Designing a nanobody against a Paenibacillaceae nucleotidyltransferase family protein

Target sequence: MNSVERLIEVLSRISHAIGNPSVPWVVGGSGGLLLQGIQLPAPPRDLDLYVDEQEAAIVHRALAAYAVDEPAYSSTGMYRSLLSHYRIENMDVELVSGFEVSAGEELYRTEVRDVLWPLGLKPAPGVGDYRVVPLAHELVFNMLREREDRLKLIAAAIAAEPKAALPAFEMLIARNRFSASFVSRLQSVLSCKDGES

Starting nanobody: QVQLVETGGGLVQPGGSLKLSCAASGSVSSMNLAGWYRQAPGKQRELVATMPSDGDTYSEDSVKGRFTISRDNAKNTVYLQMNSLKPEDTAVYYCNALIVGKGLRFYWGQGTQVTVSS

Predicted starting complex, target first:
């Protein structure tokens, strides 16, 4: 069973356990990138799930049989969230609720119900109720945490289908009011072929 | 090559009005997220207002109620109507836009000076 098939199997079990398609939850991180066909140097070690803080308790209760801890507030360096952890089919699963990223003058507050879920990639019908976070989210997030290795891969995927990324970029930039310097950096990352020295 | 050009700046008395325009030219398939930024002497460039192609506009608190962003998609143009101008609004105003042309890219204009003084 390949890495994608394993992720889908675990996600199907999570979807079944939640059992409520009106609860918005999304897959991000390495797993989300792999599910979108981005080749990573190493297979994902864990599965990162995101919800808004108001859905954390519902999802935790649904996954209680797999839980290895209780939801706990975490504020480490640039990240702030309510975290909980699960072991499902020998995979480590992290639920990241109310995720915020601070870097310099930037504050990125994730909004799963209002932004990432509606703009997320749907799985095939009947596979599960999750969505995969838009590539625009992953580019912004990896810019904030300075993951240059990820930026090249994500930017290339966006360049292959630029109109598909457009709605998420519009929403994320408008709602998080990123600084002029961040927007200029984003321009540079997206325009590597059009670069002016 | 895509180029953004701001026009409409100038000298105006406190309480006055100006309308800035930002027109996109070149290989433009669509103008999408547009925004106005400003840079006052000795300060960093700051956000003033943004307008996605679909959804709510956003304005900074210091200009809310006085400045209105709008657009004409047929002309690939975005506007900033500035009313009740104050001396602290004095700055170079820059437009920025997310444009689909050959690819997806953000562009900055060269800026237009707005001076509010009695």
């Amino acid at each position: 069973m390949n890495s994608v098939e394993r992720l889908i199997e675990v996600l199907s079990r999570i979807s079944h356990a939640i059992g409520n398609p009106s609860v918005p939850w999304v897959v991000g991180g390495s797993g989300g990138l792999l599910l979108q066909g981005i080749q990573l140097p190493a297979p994902p070690r864990d599965l990162d799930l995101y919800v808004d803080e108001q859905e954390a308790a519902i999802v935790h209760r649904a996954l209680a049989a797999y839980a290895v801890d209780e939801p706990a507030y975490s504020s480490t360096g640039m990240y702030r969230s309510l975290l909980s952890h699960y072991r499902i089919e020998n995979m480590d699963v992290e639920l990241v609720s109310g995720f915020e990223v601070s870097a310099g003058e930037e504050l990125y507050r994730t909004e799963v119900r209002d932004v990432l879920w509606p703009l997320g990639l749907k799985p095939a019908p009947g596979v599960g109720d999750y969505r995969v976070v838009p590539l625009a989210h992953e580019l912004v997030f990896n810019m904030l945490r300075e993951r240059e290795d990820r930026l090249k891969l994500i930017a290339a995927a966006i360049a292959a289908e630029p109109k598909a990324a457009l709605p998420a970029f519009e929403m994320l930039i408008a709602r998080n009011r990123f600084s002029a310097s961040f927007v200029s950096r984003l321009q540079s990352v997206l325009s590597c072929k059009d670069g002016e020295s | 090559q895509v180029q953004l050009v701001e026009t409409g700046g100038g000298l105006v008395q406190p309480g006055g009005s100006l309308k800035l325009s930002c027109a996109a030219s070149g290989s433009v398939s669509s103008m999408n997220l547009a925004g106005w930024y400003r840079q006052a002497p000795g300060k960093q460039r700051e956000l003033v207002a943004t307008m996605p192609s679909d959804g709510d506009t956003y304005s900074e608190d210091s200009v809310k109620g006085r400045f209105t962003i709008s657009r004409d998609n047929a002309k690939n143009t975005v506007y900033l109507q500035m009313n009740s101008l104050k001396p602290e609004d004095t700055a170079v105003y820059y437009c920025n836009a997310l444009i689909v042309g050959k690819g997806l890219r953000f562009y900055w204009g060269q800026g237009t000076q707005v001076t509010v003084s009695s």

The site is a mostly helical patch near the target's C-terminus, where nonpolar L166, F169, I173 and V183 lie among polar E170, R177 and Q187. All three CDRs and part of the framework meet it. Numbering runs sequentially along each chain, without an antibody scheme, and every residue named here above 118 is the target's. The structures are predictions, and each outcome comes from comparing computed interfaces rather than from measurement. Each variant is built on the incumbent, the best design so far, and judged against it.

1. S30I, in CDR1, gives a predicted gain. Neither serine nor the larger, nonpolar isoleucine holds a steady contact with the target, so the contacts do not explain the result. I30 is carried forward.

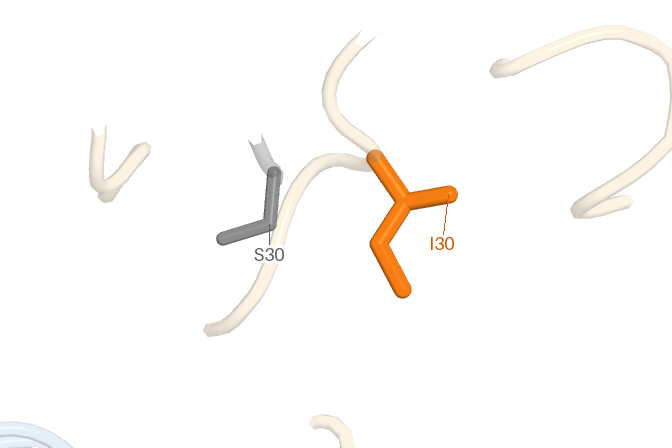
S30I, with the old side chain gray and the new one orange; target residues, blue in close-ups, are too distant to be drawn. Only one of the repeated predictions is pictured each time, with dashes for its possible hydrogen bonds; the text counts only contacts that most of the models share.

2. Pairing L104Y with F106L in CDR3 brings a large predicted loss. In the incumbent, L104 rests against target L166 and F169, while F106 spans I173, V183, L186, Q187 and L190. The variant cannot be placed reliably on the target. A bulky tyrosine may fit poorly, or leucine may leave a gap, but this pair cannot separate the two. Both swaps are dropped.

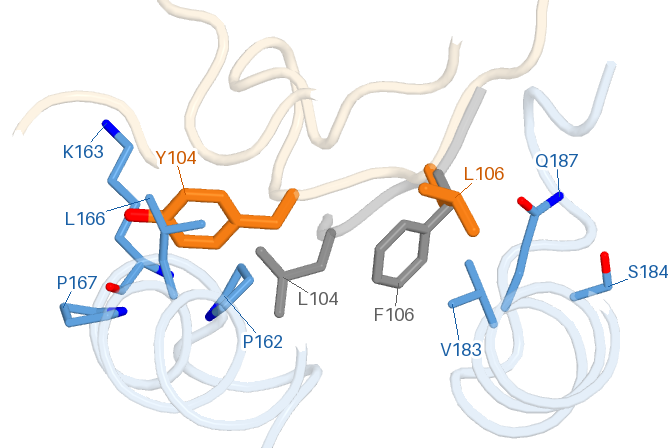
L104Y and F106L laid onto the incumbent's pose, near target P162, L166, V183 and Q187.

3. N32G in CDR1 and F106L in CDR3 together yield a predicted gain. Glycine gives up most of the asparagine's contact with target L166 and E170. L106 covers less than phenylalanine did, keeping V183 and Q187, but adds a backbone hydrogen bond to Q187. Binder I30 now reaches K163 and L166, and binder L98 meets F169, so smaller side chains may let their neighbors settle closer. Both swaps are kept, and suspicion for the previous loss shifts toward L104Y.

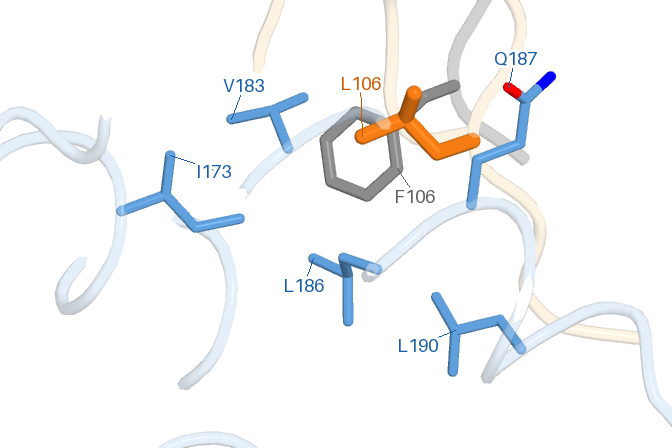
F106L among target I173, V183, L186, Q187 and L190.

4. A predicted loss follows Y58L in CDR2. Both side chains lie against target R177, and the variant even adds a salt bridge from binder E60 to that arginine. A flat aromatic ring plausibly suits arginine's guanidinium group better than a branched aliphatic chain does. Y58 stays.

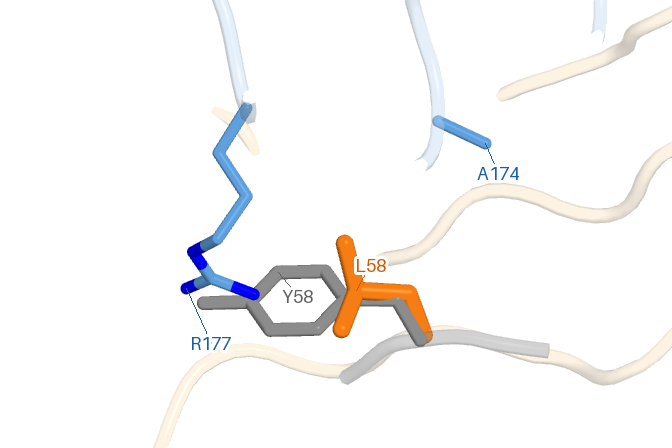
Y58L beside target A174 and R177.

5. G32S in CDR1 with K102R in CDR3 produces a large predicted loss. S32 touches target L166 and hydrogen-bonds to E170, and binder P52 picks up A174. However, K102 lay against target E196, whereas R102 only grazes P162. Losing that oppositely charged neighbor, or confining a polar hydroxyl beside L166, may outweigh the new contacts. Neither swap is retained.

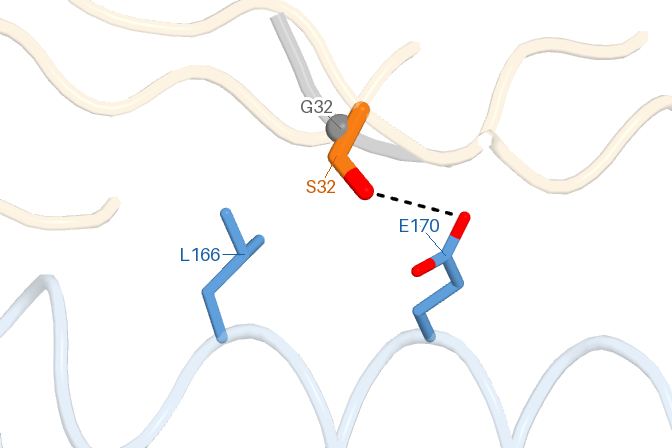
G32S next to target L166 and E170.

6. The CDR3 swaps N96K and L98I cause a large predicted loss. Beforehand, N96 only brushes target V183, and L98 sits against L166 and F169; afterward, no dependable pose emerges. Lysine may bring charge too near a nonpolar surface, or isoleucine's branch close to the backbone may spoil the fit. The incumbent stands.

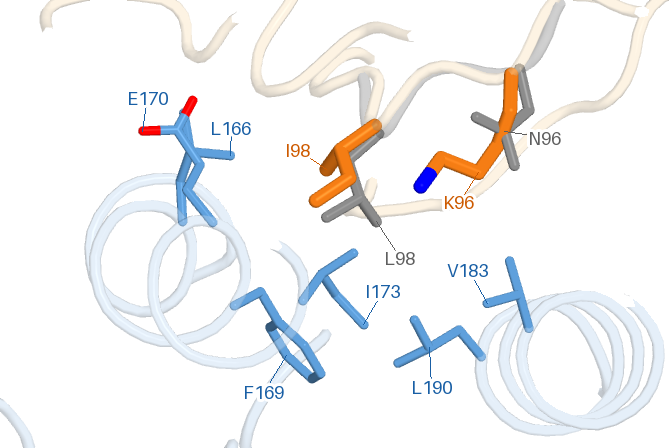
L98I and N96K with target L166, F169, I173 and V183.

7. With D56E in CDR2, the prediction is essentially unchanged. Neither acid makes lasting contact with the target, so lengthening the side chain while keeping its charge probably alters little. D56 remains.

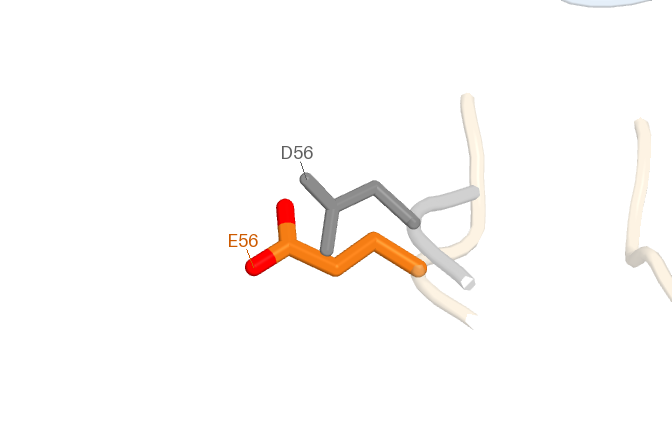
D56E, with no target residue near enough to be drawn.

8. G103S, in CDR3, is predicted to be about neutral. Serine, like glycine, only skims target P162. Nearby, binder R105 gains contact with target L190 and a hydrogen bond to its backbone, without evident net benefit. The incumbent keeps G103.

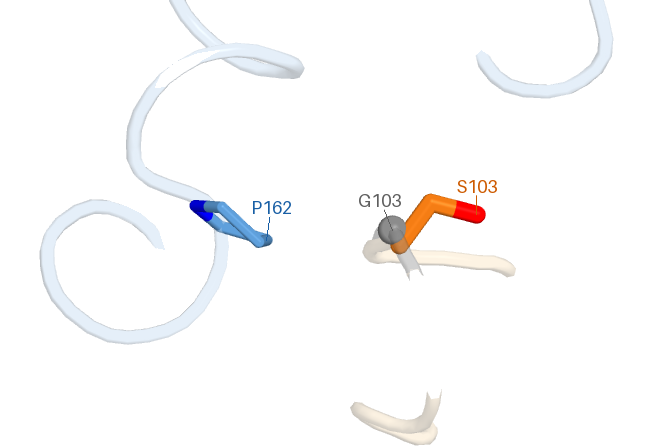
G103S near target P162.

9. For V100D in CDR3, the predicted loss is large. Valine nestles against target P162, K163 and L166, whereas the aspartate variant finds no convincing placement. One might expect an acid to pair with K163, but proline, leucine and the lysine's hydrocarbon stem offer a largely nonpolar surface, where stripping water from a carboxylate is probably costly. The swap is discarded.

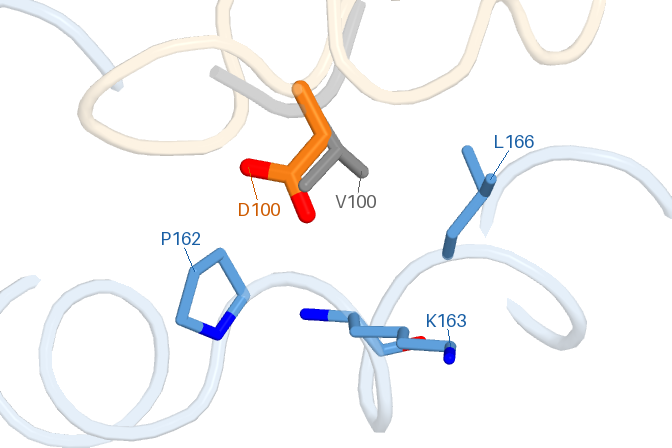
V100D laid onto the incumbent's pose, beside target P162, K163 and L166.

10. G32A, P52A and V100L, one in each CDR, combine for a predicted gain. A32 rests on target L166, which glycine hardly reached; A52 keeps the proline's contact with E170; and L100 covers P162, K163 and L166 as valine did. Elsewhere, binder L33 adds A174, L98 trades L166 for E170, L106 trades V183 for I173, and I30 releases K163. Slightly more hydrocarbon around L166 may improve the fit, though no single swap can be credited. All three enter the incumbent.

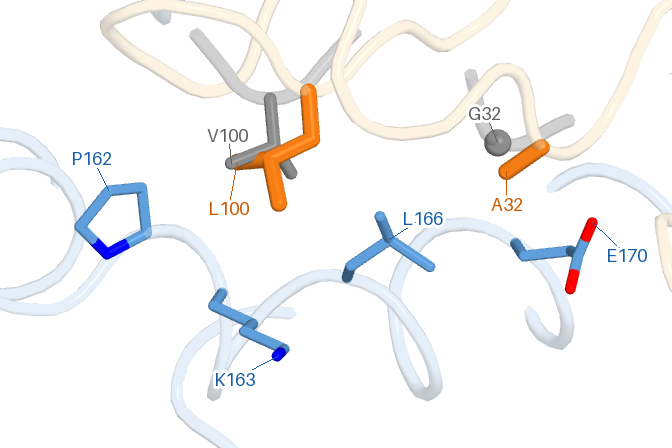
V100L and G32A with target P162, K163, L166 and E170.

11. A large predicted loss comes with L104N and R105V in CDR3. The incumbent's L104 fits among target P162, A165, L166 and F169, and R105 leans on S191. The variant's pose is too uncertain to read. A polar amide seems ill suited to the leucine's hydrophobic surroundings, although removing the arginine may also matter. Neither swap survives.

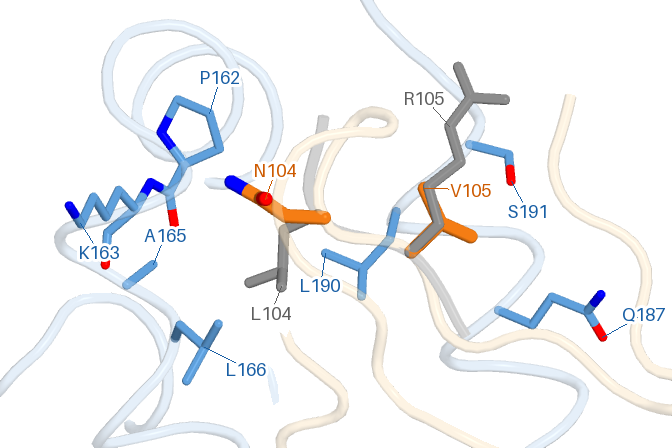
L104N and R105V laid onto the incumbent's pose, near target P162, A165, L166 and S191.

12. L33A in CDR1, with G103V and L106F in CDR3, results in a large predicted loss. A33 still touches target E170 but loses I173, A174 and the backbone hydrogen bond to E170. V103 has no stable contact, while F106 regains V183 and L190. The nanobody shifts, parting binder A32 from L166, L98 from E170 and L104 from A165. Shortening L33 is a plausible cause, but it is not tested alone. All three swaps are rejected.

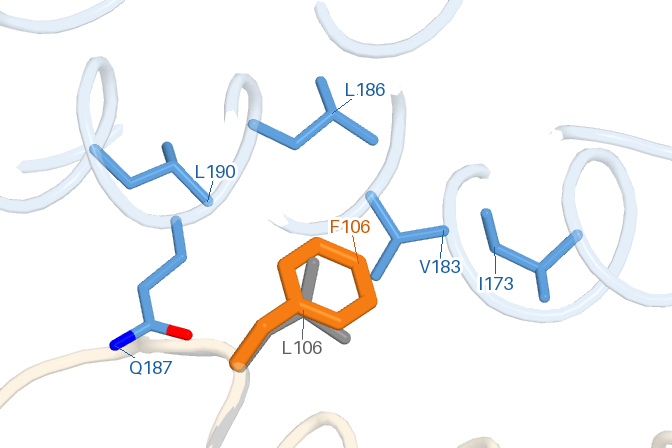
L106F among target I173, V183, L186, Q187 and L190.

13. L106V, in CDR3, leaves the prediction about level. Valine no longer reaches target I173, yet preserves contact with L186 and Q187 and the backbone hydrogen bond to Q187. The position appears to tolerate a smaller nonpolar side chain. L106 is retained.

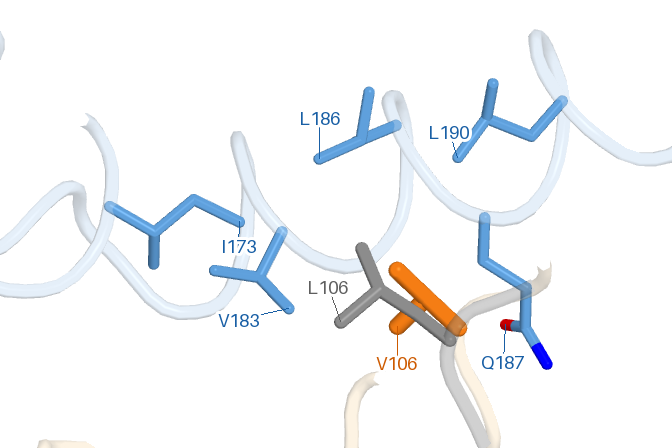
L106V with target I173, V183, L186, Q187 and L190.

14. Combining L104Y and R105Y in CDR3 leads to a large predicted loss. The swaps replace the leucine facing target P162, A165, L166 and F169 and the arginine beside S191, and no reliable pose remains. Both variants containing Y104 fare badly, which suggests that the ring fits poorly, though each carries a second swap. The incumbent holds.

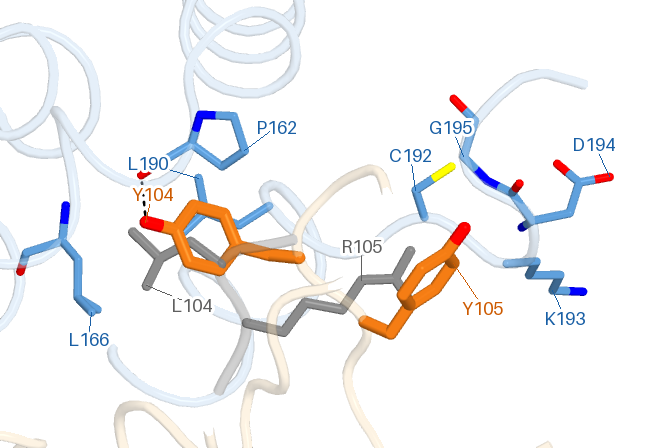
L104Y and R105Y near target P162, L166, L190 and C192.

15. L106Q alone, in CDR3, incurs a large predicted loss. Leucine contacts target I173, L186 and Q187, while the glutamine variant has no trustworthy placement. Since glutamine is close to leucine in size, and both valine and phenylalanine can be accommodated, polarity is the likely problem. L106 stays.

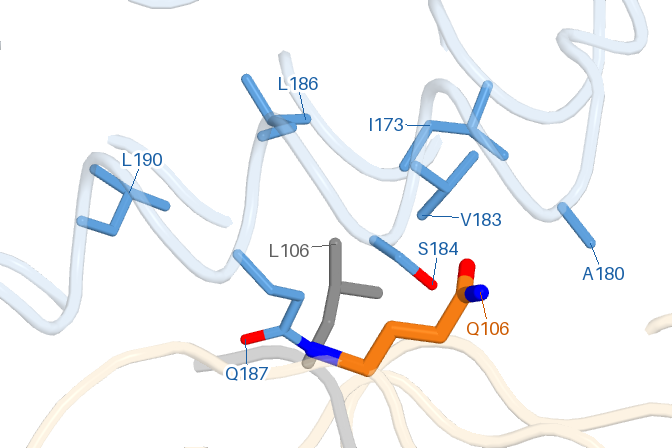
L106Q amid target I173, V183, L186, Q187 and L190.

The best design is variant 10, which differs from the start by S30I, N32A, P52A, V100L and F106L. It shows a large predicted gain over the starting nanobody, and its interface is modelled with confidence.

Final nanobody: QVQLVETGGGLVQPGGSLKLSCAASGSVSIMALAGWYRQAPGKQRELVATMASDGDTYSEDSVKGRFTISRDNAKNTVYLQMNSLKPEDTAVYYCNALILGKGLRLYWGQGTQVTVSS

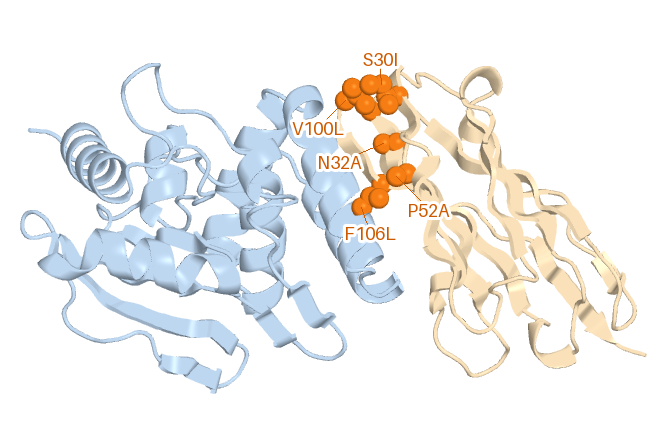
The whole final complex, with the target pale blue, the binder pale orange and side chains that differ from the start as orange spheres.

The predictions favor a binder that lays aliphatic side chains along the target's helices. In CDR3, these are L98 against F169, L100 and L104 around P162 and L166, and leucine or valine at 106 beside L186 and Q187. In CDR1, they favor I30 and a small residue without a polar side chain at 32, both by L166, with L33 reaching I173 and A174. Several of these preferences rest on combined swaps and are therefore tentative.

Around that core, tyrosine is preferred to leucine at binder position 58, against target R177. The modelled interface also retains hydrogen bonds from binder L33 and S53 to E170, L106 to Q187 and W108 to S184, while framework Y37, R45 and W108 cover A180. Conservative swaps at binder positions 56 and 103 make little difference. The clearest things to avoid are an acid at 100 and a polar amide at 106; less certainly, the predictions also disfavor tyrosine or asparagine at 104 and a shortened side chain at 33.